# Side-chain changes at a nanobody interface with a DUF1858 protein

A surface that mixes charged, polar and nonpolar side chains poses a chemical problem: a binder must cover it closely while compensating the polar groups for the water they lose. The site examined here, on a DUF1858 domain-containing protein from Coprobacillaceae, was of this kind, and the binder was a nanobody (VHH). All structures and outcomes came from prediction, and none was measured.

Target sequence: MNVVDFNMIVEINELLKEHNIDYNVHTIGGCASCGLELKQLGNDYPLDDIITLINQYLSTKWLKVIPQDDNPFYLIVLSKFD

Starting nanobody: QVQLVESGGGLVQAGGSLRLSCAASGYTSSIKVMGWYRQAPGKERELVAGITSSSGITYYADSVKGRFTISRDNAKNTVYLQMNSLKPEDTAVYYCAASDEYFIGYDYWGQGTQVTVSS

The two are predicted to dock like this:
Amino acid sequence: MNVVDFNMIVEINELLKEHNIDYNVHTIGGCASCGLELKQLGNDYPLDDIITLINQYLSTKWLKVIPQDDNPFYLIVLSKFD
Amino acid sequence: QVQLVESGGGLVQAGGSLRLSCAASGYTSSIKVMGWYRQAPGKERELVAGITSSSGITYYADSVKGRFTISRDNAKNTVYLQMNSLKPEDTAVYYCAASDEYFIGYDYWGQGTQVTVSS
Repeated sequence: MNVVDFNMIVEINELLKEHNIDYNVHTIGGCASCGLELKQLGNDYPLDDIITLINQYLSTKWLKVIPQDDNPFYLIVLSKFD
Repeated sequence: QVQLVESGGGLVQAGGSLRLSCAASGYTSSIKVMGWYRQAPGKERELVAGITSSSGITYYADSVKGRFTISRDNAKNTVYLQMNSLKPEDTAVYYCAASDEYFIGYDYWGQGTQVTVSS
């Protein structure tokens, strides 16, 4: 199942907060299967590092994310097996 | 393209410490993240710790938090894993790994270094 559920979103956002990264992830338009949106809440932070940290977390869930080519704040959710 | 060489493994008593090193060579400018994995006999490889090249953000598996520390020497393209308060269940082959894309895949792997923790 290629879905980042509500508990994972909470844990990702706690992880970002632990690293003093002023960004959150949300579902796109309330659609859990439509990918994730990365929202900037404060100072700029390297997006490559944010995505890497999220993927280190997701690797234990058999999931990963990649940024969309034309908007890196939109993240495509993939299965490790895809 | 990238070669990874681990060192620092060995035999240590429970409660002891070891420091692993992983030196990267080749096209190292493209590396975005380096990390350590381990594999015990009969088990799958598991992520132990990782560190990003840009901001130095660290990640740790729950089983090693508070005991292991990953660090990076950017000038030497080397990462270190300081392992303290070692337990017999830490016994495994430890592999260095590196990725040039968001930690999406495991692009490069070392040959591994054995860590054995005796009781």

Residues are numbered sequentially along each chain, not by an antibody scheme. Every change was made to the nanobody, and each trial was compared with its parent, the best design up to that point.

## CDR2 and CDR3 across the target's helices

In trial 1, I57L+Y102G ranked far better than the starting design. In CDR2, L57 kept the isoleucine's contacts with target H19, Y45, D49 and L53 and also reached I21, perhaps because leucine branches farther from the backbone. In CDR3, glycine gave up the tyrosine's hydrogen bonds to target D48 and N55 and its packing against D48, I51 and P67. Elsewhere, binder K65 gained a salt bridge to target E18, Y59 traded target L53 for T60, and F103 and I104 lost some packing. The nanobody may have settled differently, though neither change could be credited alone. Both were carried forward.

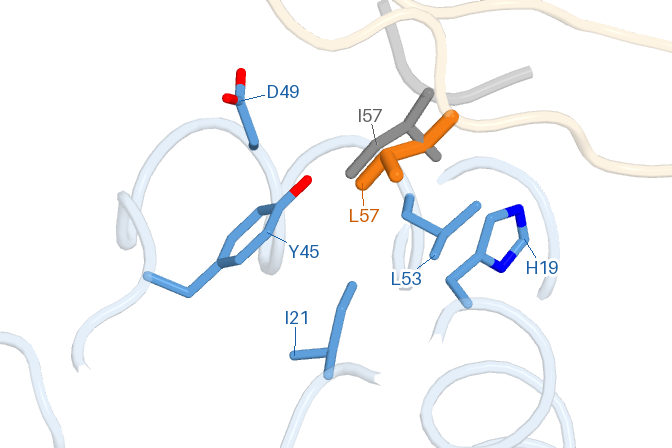
I57L beside target H19, I21, Y45, D49 and L53, with the old side chain in gray, the new one in orange and target residues in blue. Each close-up shows one of several predicted models, with close polar atoms joined by dashes; the text counts only contacts that most of the models share.

Trial 2, G50E+Y59N+F103D+I104F, scored far below the parent. Binder Y59 had lain against target L15, Q56, Y57 and T60, and I104 against target K64, while G50 and F103 made only glancing contact. The variant could not be placed reliably, so its contacts were unknown. Losing the tyrosine ring and bringing acidic groups into the interface were both plausible costs.

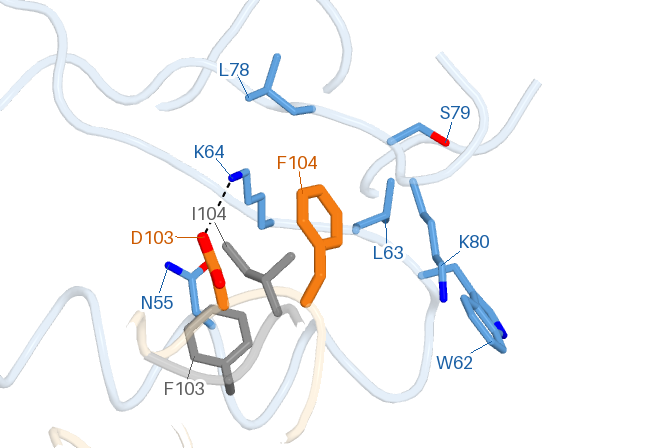
F103D+I104F near target N55, W62, K64 and K80.

With V33I+T58F+Y59H+I104L, in trial 3, the modelled interface deteriorated sharply, and no dependable arrangement emerged. In the parent, binder V33 rested on target T52, and T58 hydrogen-bonded to target H19 through both backbone and side chain. Phenylalanine cannot make that side-chain bond, and histidine at 59 offers a smaller, more polar ring. Either could have contributed.

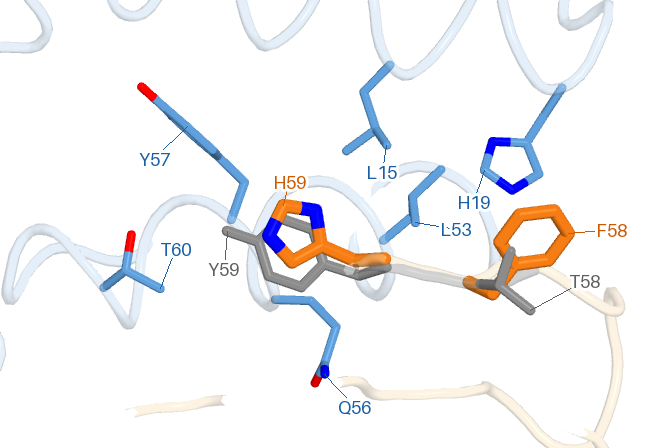
T58F+Y59H, laid onto the parent's pose, with target L15, H19, Q56 and Y57.

Trial 4 introduced S55L+L57F, which ranked far worse. Binder L55 replaced the serine's hydrogen bonds to target Y45 and D49 with packing against Y45 and P46. F57 touched the same target residues as the leucine had. The lost bonds or an awkward fit of the rigid ring may have been responsible, but the contacts did not distinguish between them.

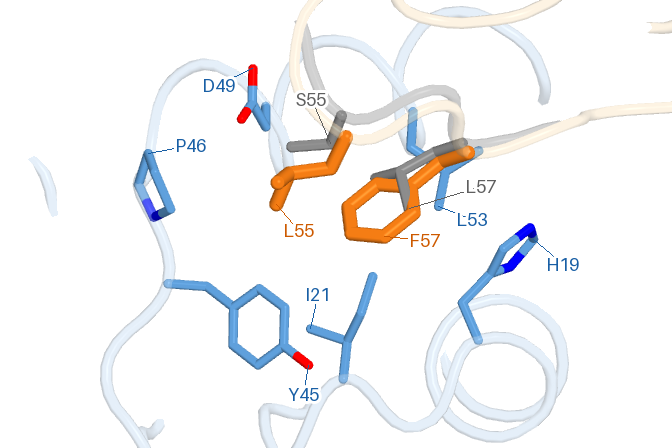
S55L+L57F among target H19, I21, Y45, P46, D49 and L53.

T52V+Y59P, in trial 5, was predicted to be very harmful and gave no trustworthy complex. Binder T52 had packed against the target's own T52, and valine preserves its shape but lacks the hydroxyl. Proline at 59 was the more drastic substitution, since it removes the aromatic ring and a backbone hydrogen-bond donor and may have distorted the strand.

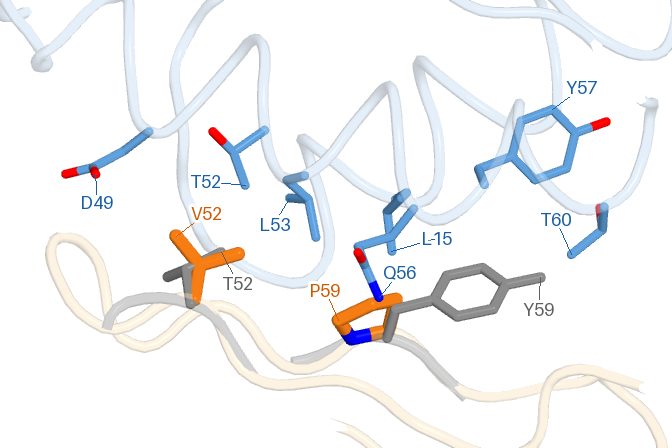
T52V+Y59P, superimposed on the parent's pose, with target L15, D49, T52, Q56 and Y57.

In trial 6, S55N+T58S+Y59D+Y106N scored far below the parent, and its position on the target was uncertain. Binder S55 and T58 had both formed hydrogen bonds to the target, whereas Y106 had no consistent partner. Aspartate at 59 would put a short, charged group near target L15 and Y57, a likely mismatch, although the other changes could not be excluded.

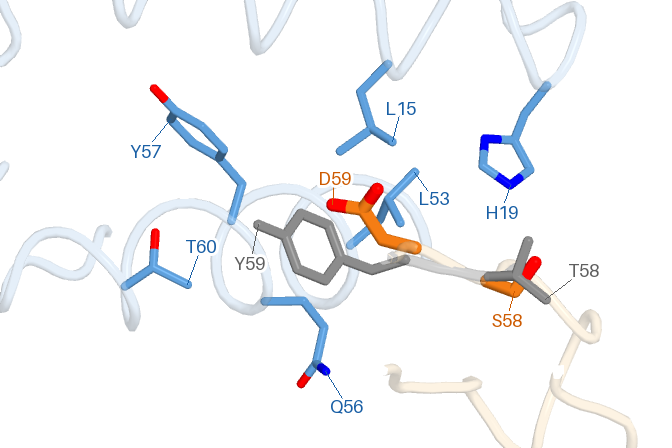
T58S+Y59D, placed in the parent's pose, near target L15, H19, Q56 and Y57.

Trial 7, G102N+I104L, ranked worse. Where binder G102 had only grazed target T52, asparagine packed against it, hydrogen-bonded to D48 and made backbone hydrogen bonds to T52 and N55. Binder residue 104 shifted from target K64 to Q56 and S59. Added contacts thus did not ensure a better design, possibly because the new polar bonds did little more than replace bonds to water.

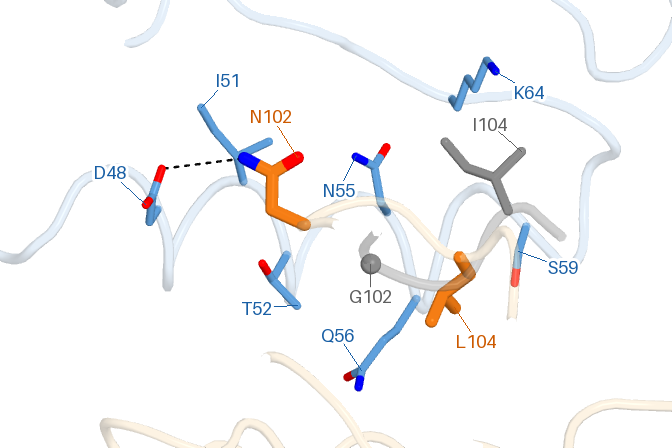
G102N+I104L with target D48, T52, N55, Q56, S59 and K64.

The changes of trial 8, V33P+Y59H+G102K+F103S, were predicted to be strongly harmful. No reliable binding geometry was obtained. The parent's packing of V33 against target T52, and of Y59 against target L15 and its neighbours, may both have been disturbed, while lysine added bulk and charge in place of a glycine.

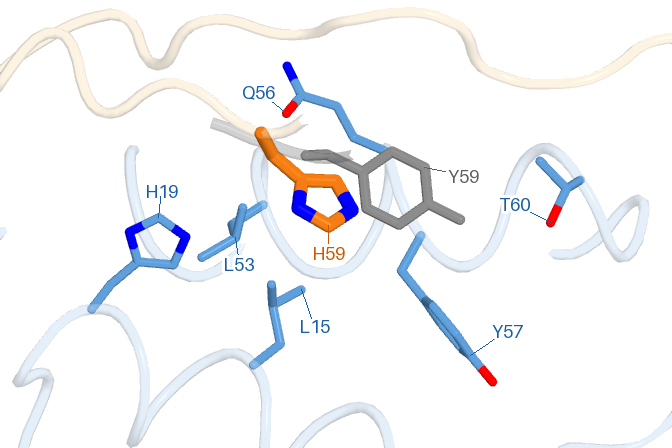
Y59H beside target L15, H19, L53, Q56, Y57 and T60.

M34S+L57Y ranked far worse in trial 9, leaving the complex unresolved. Binder L57 had occupied a pocket lined by target H19, I21, Y45, D49 and L53. Taken with trial 4, this suggested that the pocket accommodated aromatic rings poorly. However, M34, which made no regular target contact, usually points into a nanobody's core, so serine there may have unsettled the fold.

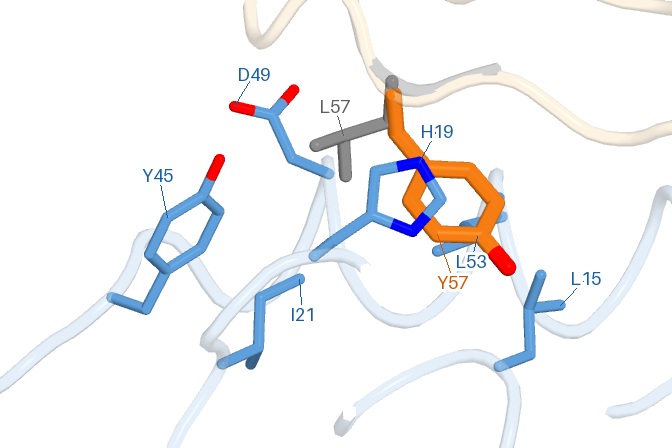
L57Y, overlaid on the parent's pose, among target H19, I21, Y45, D49 and L53.

Trial 10 combined Y59D+Y106P and scored far below the parent, with no credible placement on the target. Of the two binder residues, only Y59 had made steady contact, which pointed again to the loss of its ring. Proline at 106 could also have altered the shape of CDR3.

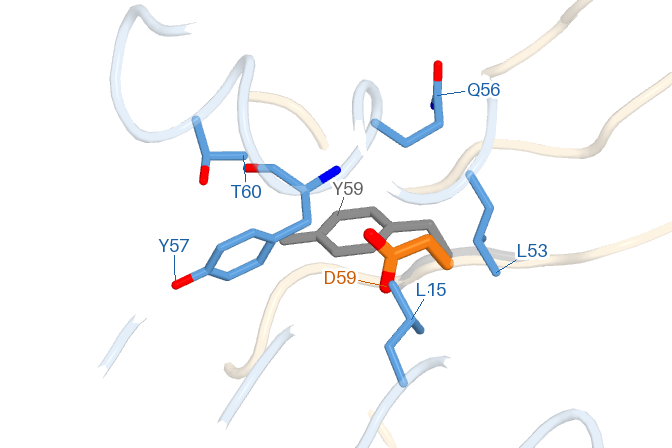
Y59D, laid onto the parent's pose, with target L15, L53, Q56, Y57 and T60.

## The CDR2 tip and the surroundings of target Q56

In trial 11, S54I+S55I greatly improved the modelled interface. Both serines had hydrogen-bonded to target D49, and S55 also to Y45. The isoleucines packed against target P46 and D49, with I55 also covering Y45, and both made backbone hydrogen bonds to D49. Binder T52 gained a hydrogen bond to D49 as well, while L57 lost contact with target Y45, and Y59 with target T60. The likely benefit was nonpolar cover for the target's loop that still left the carboxylate with polar partners. This variant became the parent.

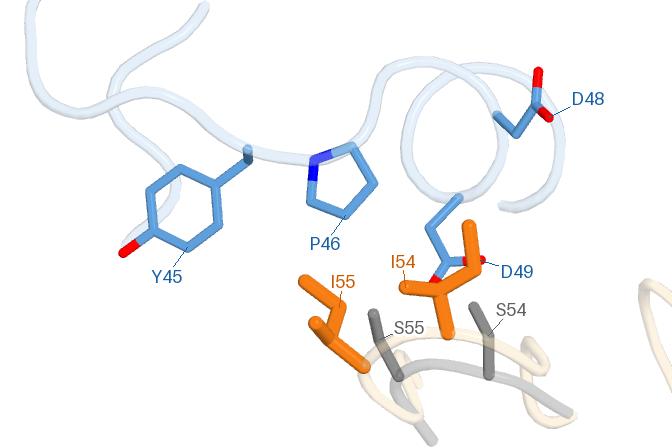
S54I+S55I against target Y45, P46, D48 and D49.

Trial 12, G50S+E101D+I104G+G105N, scored above that parent. Binder G50 had scarcely reached target Q56, whereas serine packed against it and formed a hydrogen bond. In CDR3, none of the replaced residues had held a steady contact in this parent. N105 now hydrogen-bonded to the backbone of target K80, G104 brushed target N55, Q56, S59 and K80, and D101 remained without a partner. The new bonds, perhaps aided by glycine's flexibility, could account for the gain. All four changes were kept.

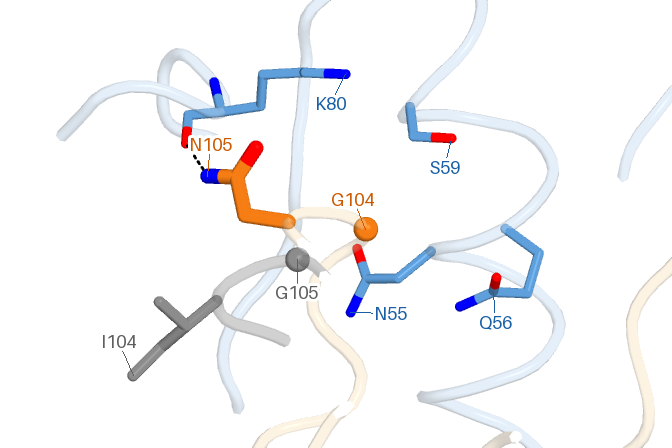
I104G+G105N, with the earlier binder laid onto the new pose, near target N55, Q56, S59 and K80.

S53H+I55V was predicted to be harmful in trial 13. Binder residue 53 made only marginal contact with target D49, as either serine or histidine. V55 retained the packing against target P46 and D49 and the backbone hydrogen bond, but no longer reached Y45. Isoleucine's extra carbon may therefore have mattered, though an effect of the histidine remained possible.

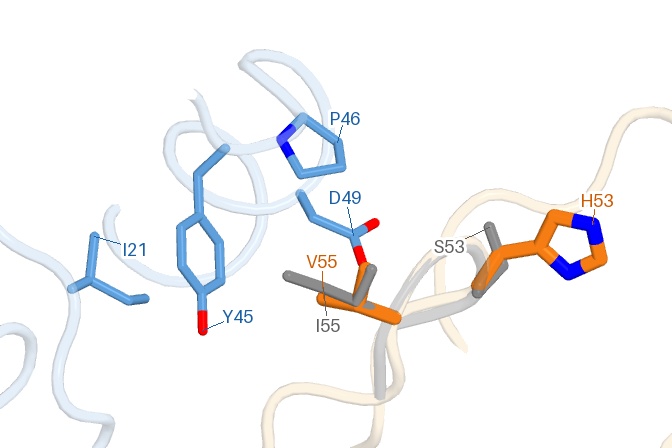
S53H+I55V beside target I21, Y45, P46 and D49.

## The helical face from target L15 to Y57

With G56D+Y59Q, in trial 14, the modelled interface deteriorated severely, and the nanobody had no well-defined position. Binder G56 had sat just within reach of target D49, so aspartate there may have met charge repulsion. Glutamine at 59 can form hydrogen bonds but lacks the broad ring that had rested on target L15, Q56 and Y57.

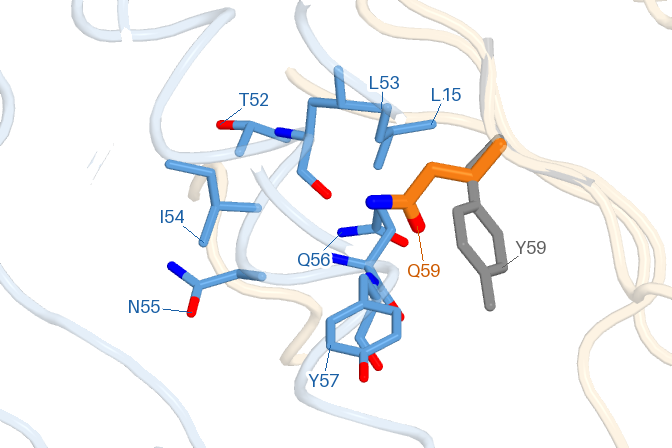
Y59Q, superimposed on the parent's pose, with target L15, L53, Q56 and Y57.

Trial 15 restored two starting residues through S50G+G102Y and ranked worse. Binder Y102 again packed against target D48, I51 and P67, along with T52, and made a backbone hydrogen bond to N55. However, the bond from binder residue 50 to target Q56 disappeared, as did that from binder N105 to target K80. The tyrosine may have drawn CDR3 into a less favorable position, but its effect was not separable from the loss of the serine.

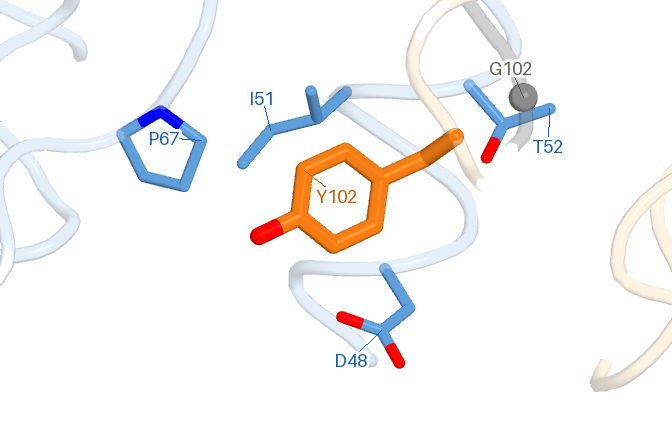
G102Y near target D48, I51, T52 and P67.

In trial 16, S50G+L57Y+Y59W+F103L scored far below the parent and yielded no convincing complex. It removed the serine bonded to target Q56, shrank the side chain that had covered target K64 and I66, and enlarged two residues lying against the helices. Any of these could have been costly.

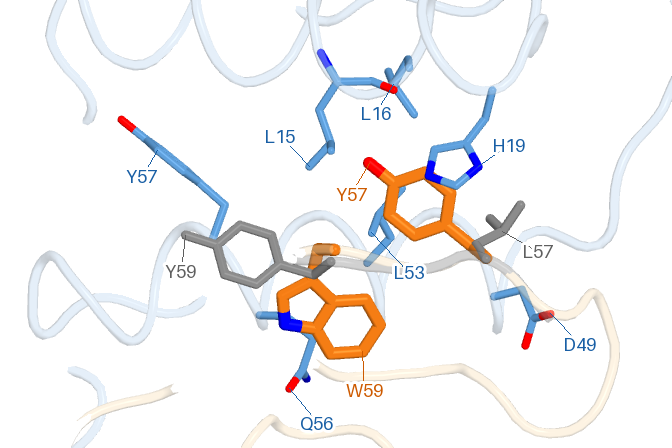
L57Y+Y59W, placed in the parent's pose, among target L15, H19, D49, L53, Q56 and Y57.

Trial 17, L57Y+Y59W alone, also ranked far worse, again without a reliable placement. This pair was therefore sufficient for a large loss with binder S50 and F103 intact. L57 had fitted among target H19, I21, D49, I50 and L53, and Y59 against target L15, Q56 and Y57, so larger side chains may have crowded these adjoining sites.

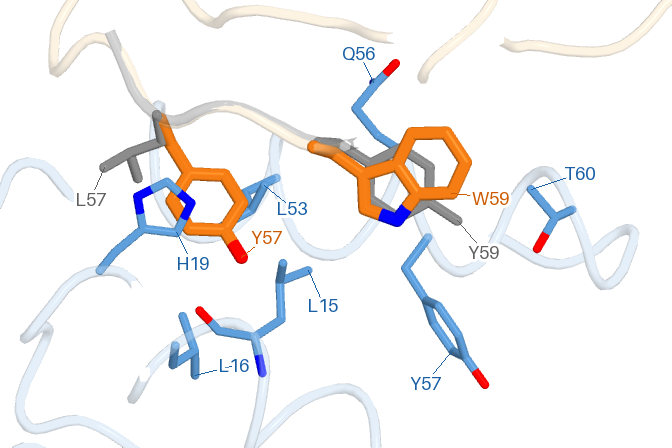
L57Y+Y59W, overlaid on the parent's pose, with target L15, H19, L53, Q56, Y57 and T60.

## The interface as a whole

The best design was that of trial 12, carrying G50S+S54I+S55I+I57L+E101D+Y102G+I104G+G105N. It ranked far better than the starting nanobody, and its interface was predicted with confidence.

Final nanobody: QVQLVESGGGLVQAGGSLRLSCAASGYTSSIKVMGWYRQAPGKERELVASITSIIGLTYYADSVKGRFTISRDNAKNTVYLQMNSLKPEDTAVYYCAASDDGFGNYDYWGQGTQVTVSS

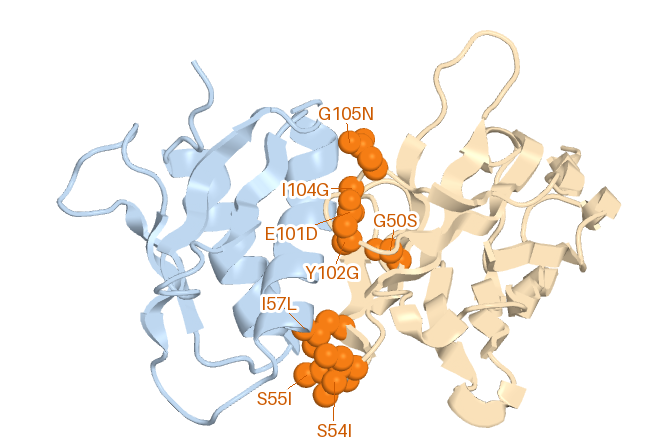
The whole final complex, with the target in pale blue, the binder in pale orange and the side chains that differ from the start as orange spheres.

The predictions favored an interface carried mainly by CDR2, although changes always came in groups and the preference at any one position remained an inference. At the binder's tip, isoleucines at 54 and 55 covered the target's Y45–P46 loop, while their backbone and binder T52 hydrogen-bonded to target D49. Leucine suited position 57, between target H19, I21 and L53, and tyrosine suited 59, against target L15, Q56 and Y57. Between them, binder T58 made a backbone hydrogen bond to target H19.

Around this core, the favored design gave target Q56 hydrogen-bond partners in binder S50 and Y106, and paired binder K32 and K65 with the target's acidic D48 and E18. Its CDR3 had glycines at 102 and 104, a nonpolar ring at 103 against target K64 and I66, and asparagine at 105 bonded to the backbone of target K80.

The predictions argued against aromatic residues at binder position 57, against replacing Y59, and against enlarging G102 merely to add contacts, since every variant with such a change scored below its parent. They favored closely fitting nonpolar side chains over the target's helices and loop, with hydrogen-bond partners retained for its D49 and Q56.